A nanobody against a phage NrdH-like glutaredoxin

The target is an NrdH-like glutaredoxin from an unclassified member of the Caudoviricetes, and the sequence shown may be a single domain of the protein.

Target sequence: MGNTTLLSQPGCGSCVFVKRAFSEKNVPLEVVNIRVDAEAFGWMQERELKSTPVLIYEDGTFTQNTEEMYQYAEANKQ

Starting nanobody: QVQLQESGGGLVQAGGSLRLSCAASGYTGSFSMMGWYRQAPGKEREFVAAIDRGGRTEYADSVKGRFTISRDNAKNTVYLQMNSLKPEDTAVYYCAALDLSDGVNFYWGQGTQVTVSS

Modelled complex:
């Protein structure tokens, strides 16, 4: 159902916390590894984003604020 | 009110060891995840290690093989054993905890200073 995407990478500890929150709340999440996905890496470079996680919402807006990611998971829980 | 309090920081020579502890008060459940972050002066807070309720761990590359995270679920306490310390490990270390039992609640500790001298 959900169209949210988490831009992630190996070694991203905050990504681990966010993924756990979405998983336990049964909120759909597409996880993309920017180390192997050139389109996702390019998307970040175009916006001068330097770090993961990045949560991209269904409407194409995004946040790097993990508190907002947690709030989204809670608001959209199964 | 949930509060996380770190302890065990201090001054240590390079090559030495420290063990950090973080105890939760005001909370009687079991956190889904607990972990450690650190922040050096002039730098952003960075991930160090995390451990879930079942004992699965994740480490930053810079600390793998030197640091060990563990937890005592009965005491709602997380530990960080830091061995082979380097000057670049100098930072304020922050405890973090994620509670998913009623909503999503992420807590930070107040921080403890670790200084590694050469």
């Amino acid at each position: 159902m959900g169209n949210t995407t988490l831009l992630s990478q190996p070694g991203c500890g905050s990504c681990v916390f966010v993924k756990r929150a979405f998983s336990e709340k049964n909120v759909p999440l597409e996880v993309v590894n920017i180390r192997v996905d050139a389109e996702a890496f390019g998307w970040m470079q175009e916006r001068e984003l330097k770090s993961t996680p990045v949560l991209i919402y269904e409407d194409g807006t995004f946040t790097q604020n993990t508190e907002e990611m947690y709030q989204y998971a809670e608001a959209n829980k199964q | 009110q949930v509060q996380l309090q770190e302890s065990g920081g201090g001054l240590v020579q390079a090559g030495g060891s420290l063990r950090l502890s973080c105890a939760a008060s005001g909370y009687t459940g079991s956190f889904s995840m607990m972990g450690w972050y650190r922040q050096a002066p002039g730098k952003e807070r960075e991930f160090v290690a995390a451990i879930d309720r079942g004992g699965r761990t994740e480490y930053a590359d810079s600390v793998k093989g030197r640091f060990t995270i563990s937890r005592d679920n009965a005491k709602n306490t997380v530990y960080l054993q830091m061995n082979s310390l380097k000057p670049e490990d100098t930072a304020v270390y922050y405890c973090a905890a994620l509670d998913l039992s009623d909503g999503v609640n992420f807590y930070w500790g107040q921080g403890t200073q670790v200084t590694v001298s050469s």

The site is mostly helical. It runs from target G11, in a loop, through G13, S14, V16, F17, R20, A21, E24 and K25, and also takes in Y70 and E74. The nanobody meets it with all three complementarity-determining regions (CDRs) and with framework residues Y37 and F47. Positions are numbered sequentially along each chain, without an antibody numbering scheme.

All structures and binding effects described here are computed predictions, and none has been measured. Every mutation is in the binder, and each variant is built on and compared with the incumbent, the best design up to that point.

1. V104K replaces a CDR3 valine that packs against target K25 and Y70. The variant ranks far lower than the starting design, and no reliable binding pose is predicted. The likely cost is twofold: a compact hydrophobic contact is given up, and a positive charge arrives beside the target's lysine.

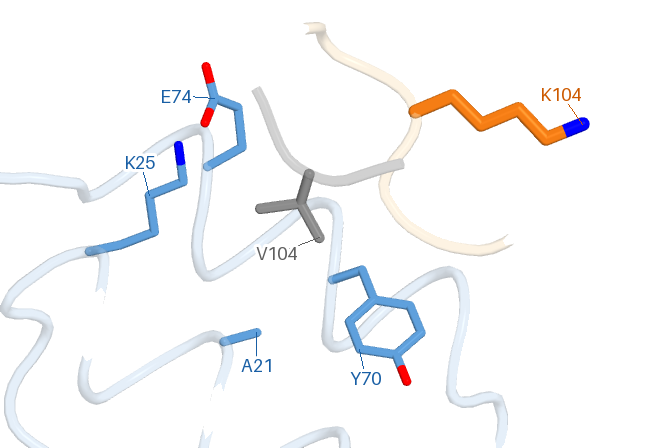
V104K laid onto the earlier design's pose, with the old side chain in gray, the new one in orange and target A21, K25, Y70 and E74 in blue. These views use one predicted model apiece and draw its polar contacts as dashes; the text follows the consensus of the predictions, so the two can differ.

2. In CDR1, S32A removes a hydroxyl that hydrogen-bonds to target E24. The ranking is essentially unchanged, and the starting design remains the incumbent. Alanine only grazes target R20, so the lost bond appears to contribute little, as is common when water can substitute for a polar partner.

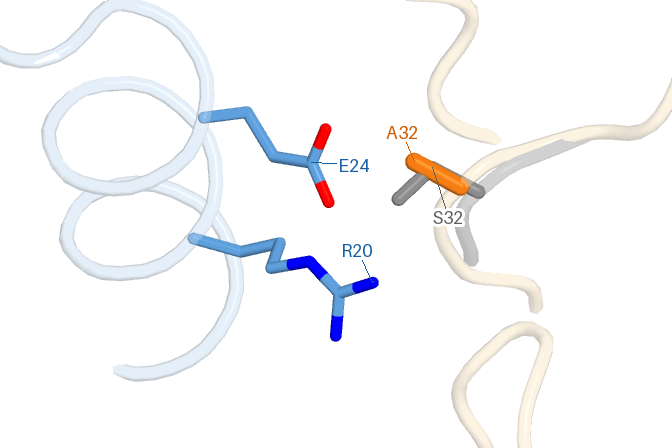
S32A beside target R20 and E24.

3. G35T adds a side chain to a CDR1 glycine that lies just within reach of target F17. This variant ranks lower, and its placement on the target is uncertain. The glycine may leave space for the phenyl ring or for neighboring binder side chains, which a branched threonine would crowd.

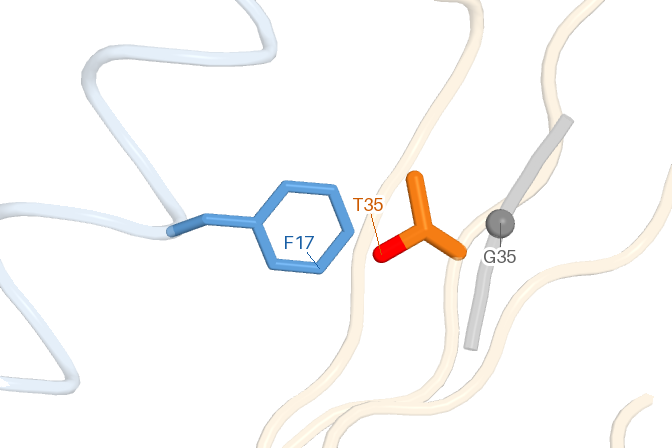
G35T near target F17.

4. G54D/E58D alters two CDR2 positions: G54, which has no steady target contact, and E58, which rests on target V16. The pair ranks level with the incumbent and is not kept. D54 makes no lasting contact either, while D58 still packs on V16, suggesting that a shorter acid can serve there.

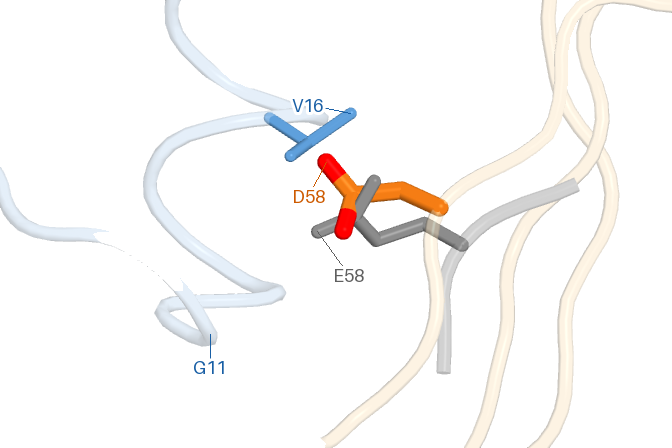
E58D with target G11 and V16.

5. T28S/S32D combines a change at T28, which makes no stable contact, with an acid in place of the serine bonded to target E24. The ranking holds steady, and the incumbent stays. S28 remains out of contact, and D32 sits close to the like charge of E24. Nearby target R20 may offset the repulsion, although the two mutations are not tested separately.

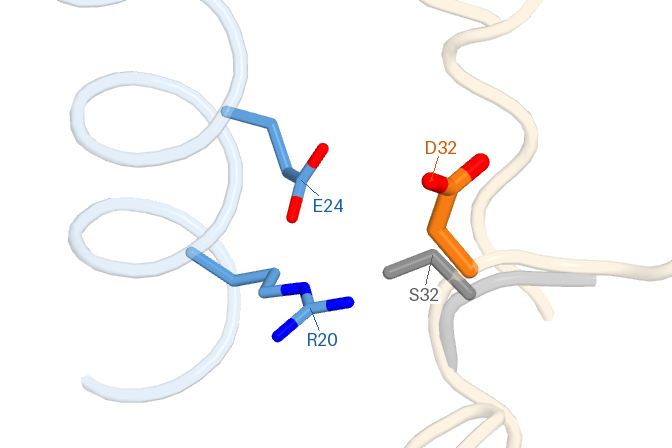
S32D alongside target R20 and E24.

6. G103P changes a CDR3 glycine whose backbone hydrogen-bonds to target K25. It ranks far lower, with no dependable model of the complex. Proline sharply restricts the backbone and has no amide hydrogen, so it probably prevents the loop from taking the shape that fits this end of the helix.

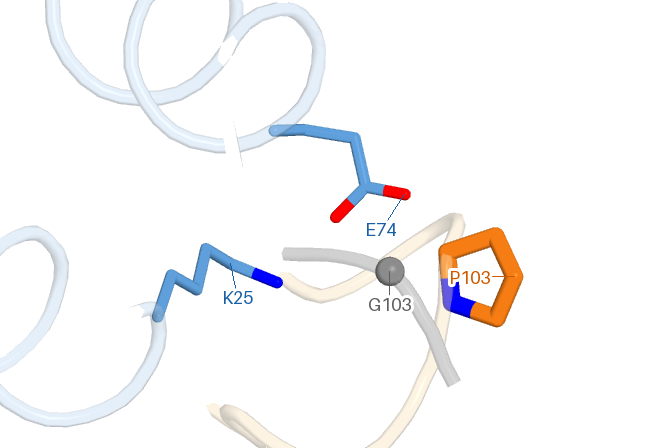
G103P near target K25 and E74.

7. L98F substitutes an aromatic ring for a CDR3 leucine nestled among target F17, R20 and Y70. The result ranks far lower, and the prediction settles on no clear pose. Phenylalanine is also hydrophobic, which points to shape as the problem: a larger, flat ring may not fit a space that suits a branched aliphatic chain.

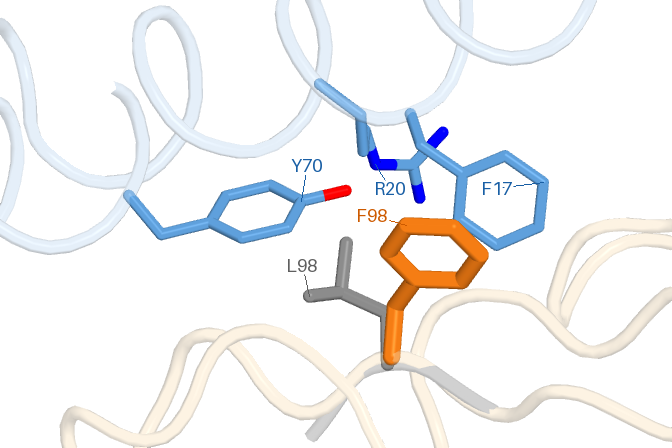
L98F laid onto the earlier design's pose, among target F17, R20 and Y70.

8. In CDR2, D52Y replaces an aspartate that forms a salt bridge with target R20. The variant ranks lower and cannot be placed on the target with confidence. The charge pair is gone, but tyrosine also brings considerable bulk, and crowding near R20 may matter as much or more.

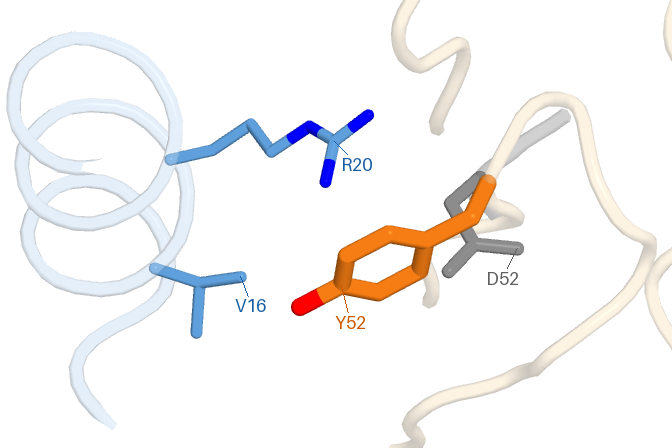
D52Y next to target V16 and R20.

9. E58R reverses the charge of the CDR2 residue that packs on target V16. It ranks far lower than the incumbent, and no convincing pose emerges. Since aspartate is tolerated here, the greater length or positive charge of arginine is the probable cause. The V16 contact alone does not reveal which.

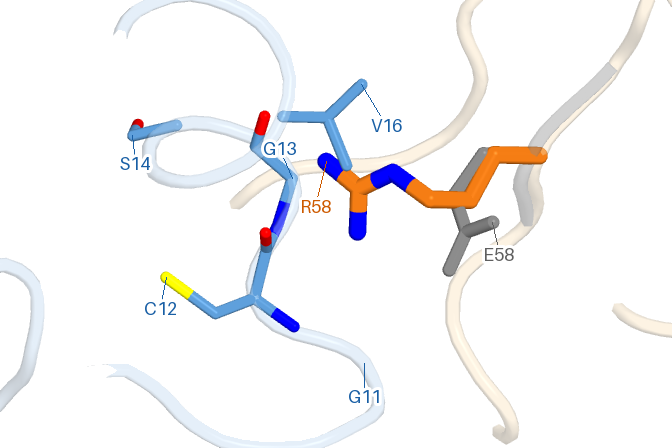
E58R laid onto the earlier design's pose, with target G11, C12, G13, S14 and V16.

10. S32I puts a branched hydrophobic residue in place of the serine that bonds to target E24. There is no appreciable change in rank, and the mutation is not adopted. Isoleucine packs on target R20 and E24, while binder L100 loses its contact with R20. One contact seems to be traded for another at a position that accepts varied chemistry.

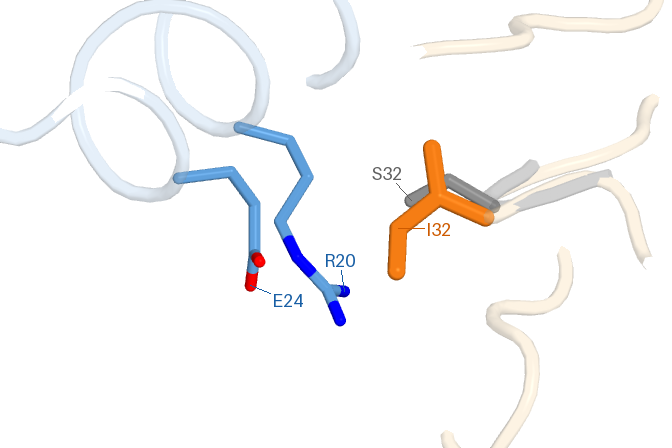
S32I with target R20 and E24.

11. L100N makes a CDR3 position polar. The leucine packs on target R20, A21 and E24, and its backbone hydrogen-bonds to K25. The variant ranks about even, leaving the starting design in place. Asparagine bonds to E24 and the backbone of A21, packs on E24 and K25, and keeps the backbone bond to K25. Binder L98 gains contact with target A21, but binder M33 loses target R20 and binder G103 loses its bond to target K25. These gains and losses apparently cancel.

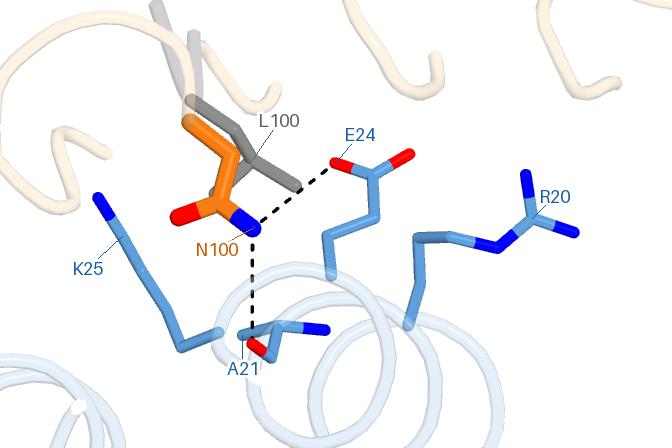
L100N among target R20, A21, E24 and K25.

12. S101E introduces an acid at a CDR3 position with no persistent target contact. This variant ranks higher and becomes the incumbent. E101 makes no steady contact itself, but binder V104 now packs on target A73 and forms a backbone hydrogen bond to target E74. The benefit may be indirect, arising from a shift in how the loop sits.

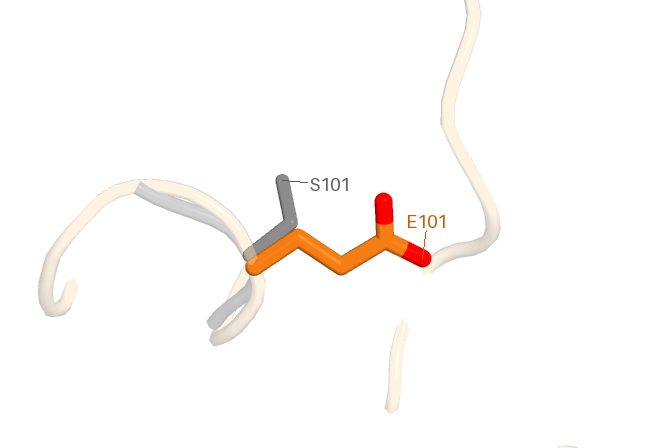
S101E, with no target residue close enough to be drawn.

13. S30V exchanges a CDR1 serine, which has no steady hold on the target, for valine. It ranks alongside the incumbent and is set aside. The valine also stays clear of the target, so its added hydrophobic surface presumably has nothing to pack against.

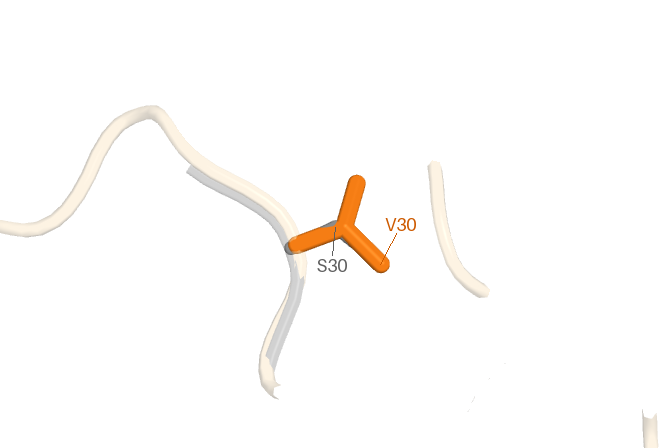
S30V, with no target residue near enough to show.

14. N105K places a positive charge in CDR3, where the asparagine makes no lasting target contact. The variant ranks higher, and K105 is carried forward together with E101. Lysine forms no stable contact either, so the contacts do not explain the gain. An effect on loop conformation or longer-range electrostatics is possible.

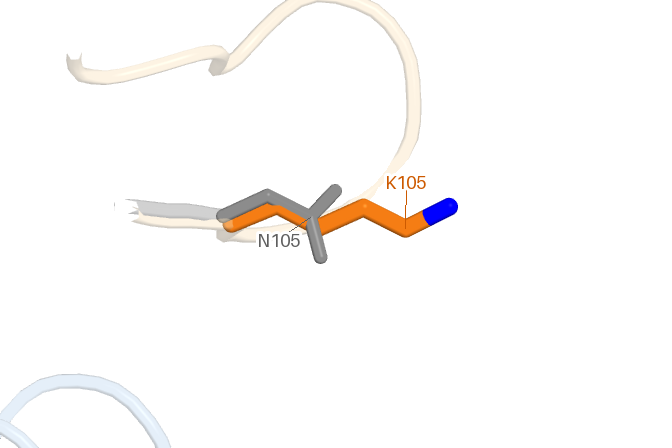
N105K, with no target residue within drawing range.

15. D52P/L100A replaces both the aspartate paired with target R20 and the leucine that now packs on target R20, A21, E24 and K25. The double mutant ranks higher and takes over as incumbent. P52 only brushes R20, while A100 retains packing on E24 and the backbone bond to K25. Binder S32 gains side-chain and backbone hydrogen bonds to target R20 and packs on target E24. On the losing side, binder Y37 gives up its bond to target S14, binder G103 its bond to target K25, and binder V104 its contact with target A73. Compact side chains may let CDR1 settle closer to the helix. Neither mutation can be credited alone, but the salt bridge is evidently dispensable in this combination.

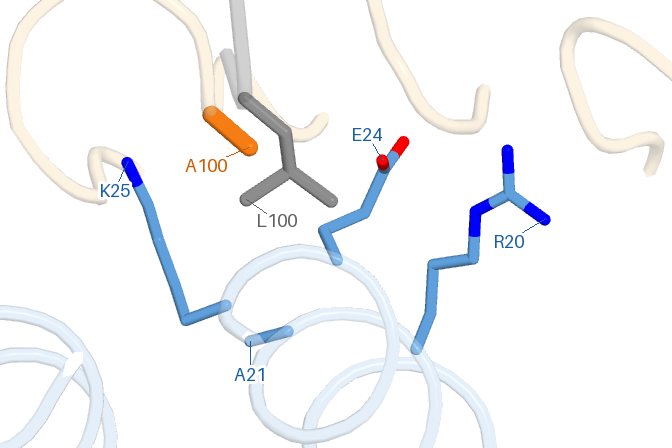
L100A with target R20, A21, E24 and K25.

16. G35I puts isoleucine at the CDR1 glycine that lightly touches target F17. It ranks far lower, and the complex is no longer modelled with confidence. Both a polar and a nonpolar branched residue are thus disfavored here, which suggests a lack of room.

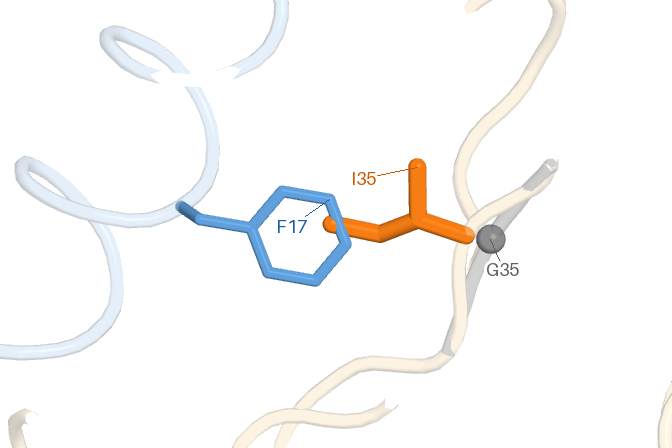
G35I laid onto the earlier design's pose, near target F17.

17. A100F enlarges the alanine that packs on target E24 and bonds through its backbone to K25. The variant ranks far lower than the incumbent, without a trustworthy pose. Leucine, asparagine and alanine have each been accommodated, though in differing backgrounds, so the rigid ring probably exceeds the space available against the helix.

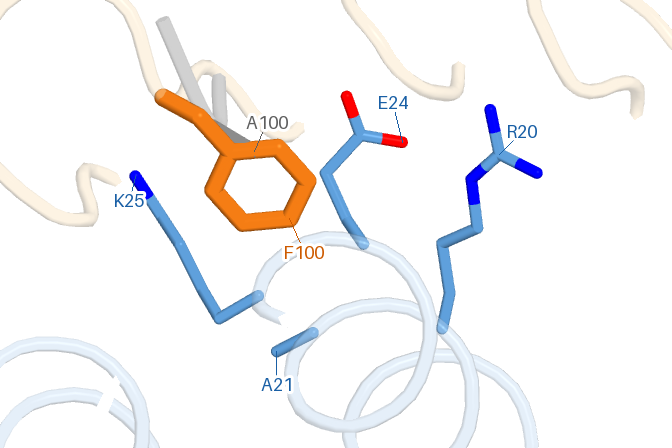
A100F beside target R20, A21, E24 and K25.

18. G103R adds a long basic side chain to a glycine that now only skims target K25 and E74. It ranks neither higher nor lower to any real extent and is not retained. Arginine packs on E74 and forms a salt bridge with it, while the backbones of binder D102 and V104 bond to target K25 and E74, respectively. The cost of ordering and desolvating the arginine may absorb the benefit. Its acceptance also suggests that proline's difficulty here lies in the backbone.

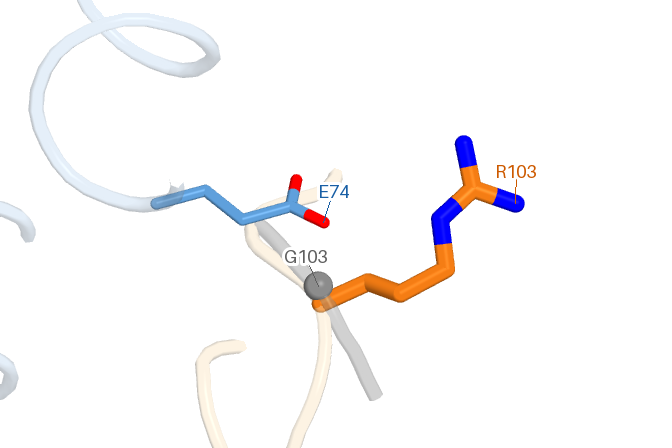
G103R with target E74.

19. L98H replaces the leucine that now contacts target F17, R20, A21 and Y70. This variant ranks far lower and yields no credible pose. Like phenylalanine, histidine presents a flat ring where a branched chain seems to fit, and it also brings polar atoms into a largely hydrophobic contact.

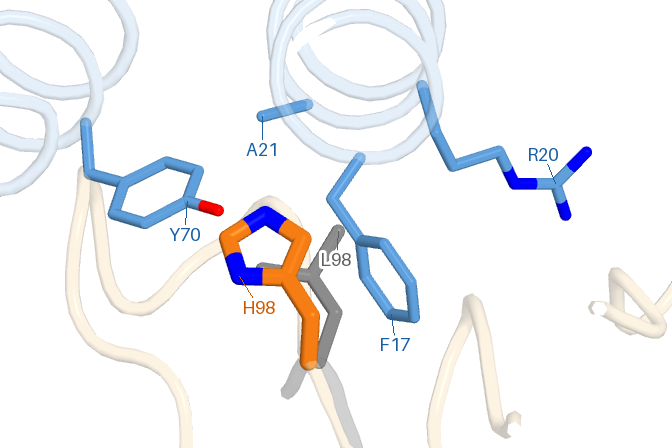
L98H laid onto the earlier design's pose, among target F17, R20, A21 and Y70.

The best design overall is variant 15, which carries D52P/L100A/S101E/N105K. It ranks far higher than the starting nanobody, and its interface is predicted with confidence.

Final nanobody: QVQLQESGGGLVQAGGSLRLSCAASGYTGSFSMMGWYRQAPGKEREFVAAIPRGGRTEYADSVKGRFTISRDNAKNTVYLQMNSLKPEDTAVYYCAALDAEDGVKFYWGQGTQVTVSS

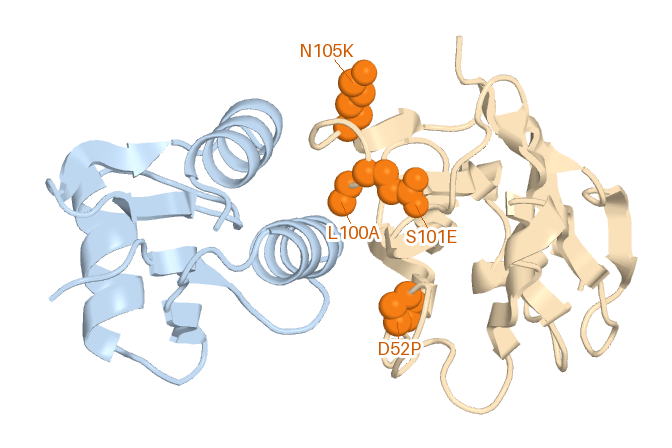
The whole final complex, with the target in pale blue, the binder in pale orange and the side chains that differ from the start as orange spheres.

The predictions favor a closely fitted hydrophobic center over target F17 and Y70. Binder L98 and F106 pack on both, M33 covers target V16, F17 and R20, and V104 lies against target K25, Y70 and E74. Binder Y37 packs on target G13 and F17 and bonds to the backbone of G13 and S14, with binder F47 also resting on G13. Among the positions varied, the preference is for leucine at 98, valine at 104, glycine at 35 and an acid at 58, beside target V16.

Around the charged target residues R20, E24 and K25, fit appears to count for more than added polar bonds. Compact P52 and A100 are favored as a pair, with binder S32 hydrogen-bonding to target R20 and E24, and binder R53 forming a salt bridge to E24 despite lying near R20. Binder position 32 accepts varied side chains in the starting background, and E101 and K105 are favored without steadily touching the target.

The changes predicted to weaken binding are aromatic rings at binder positions 52, 98 and 100, branched side chains at 35, proline at 103, arginine at 58 and lysine at 104.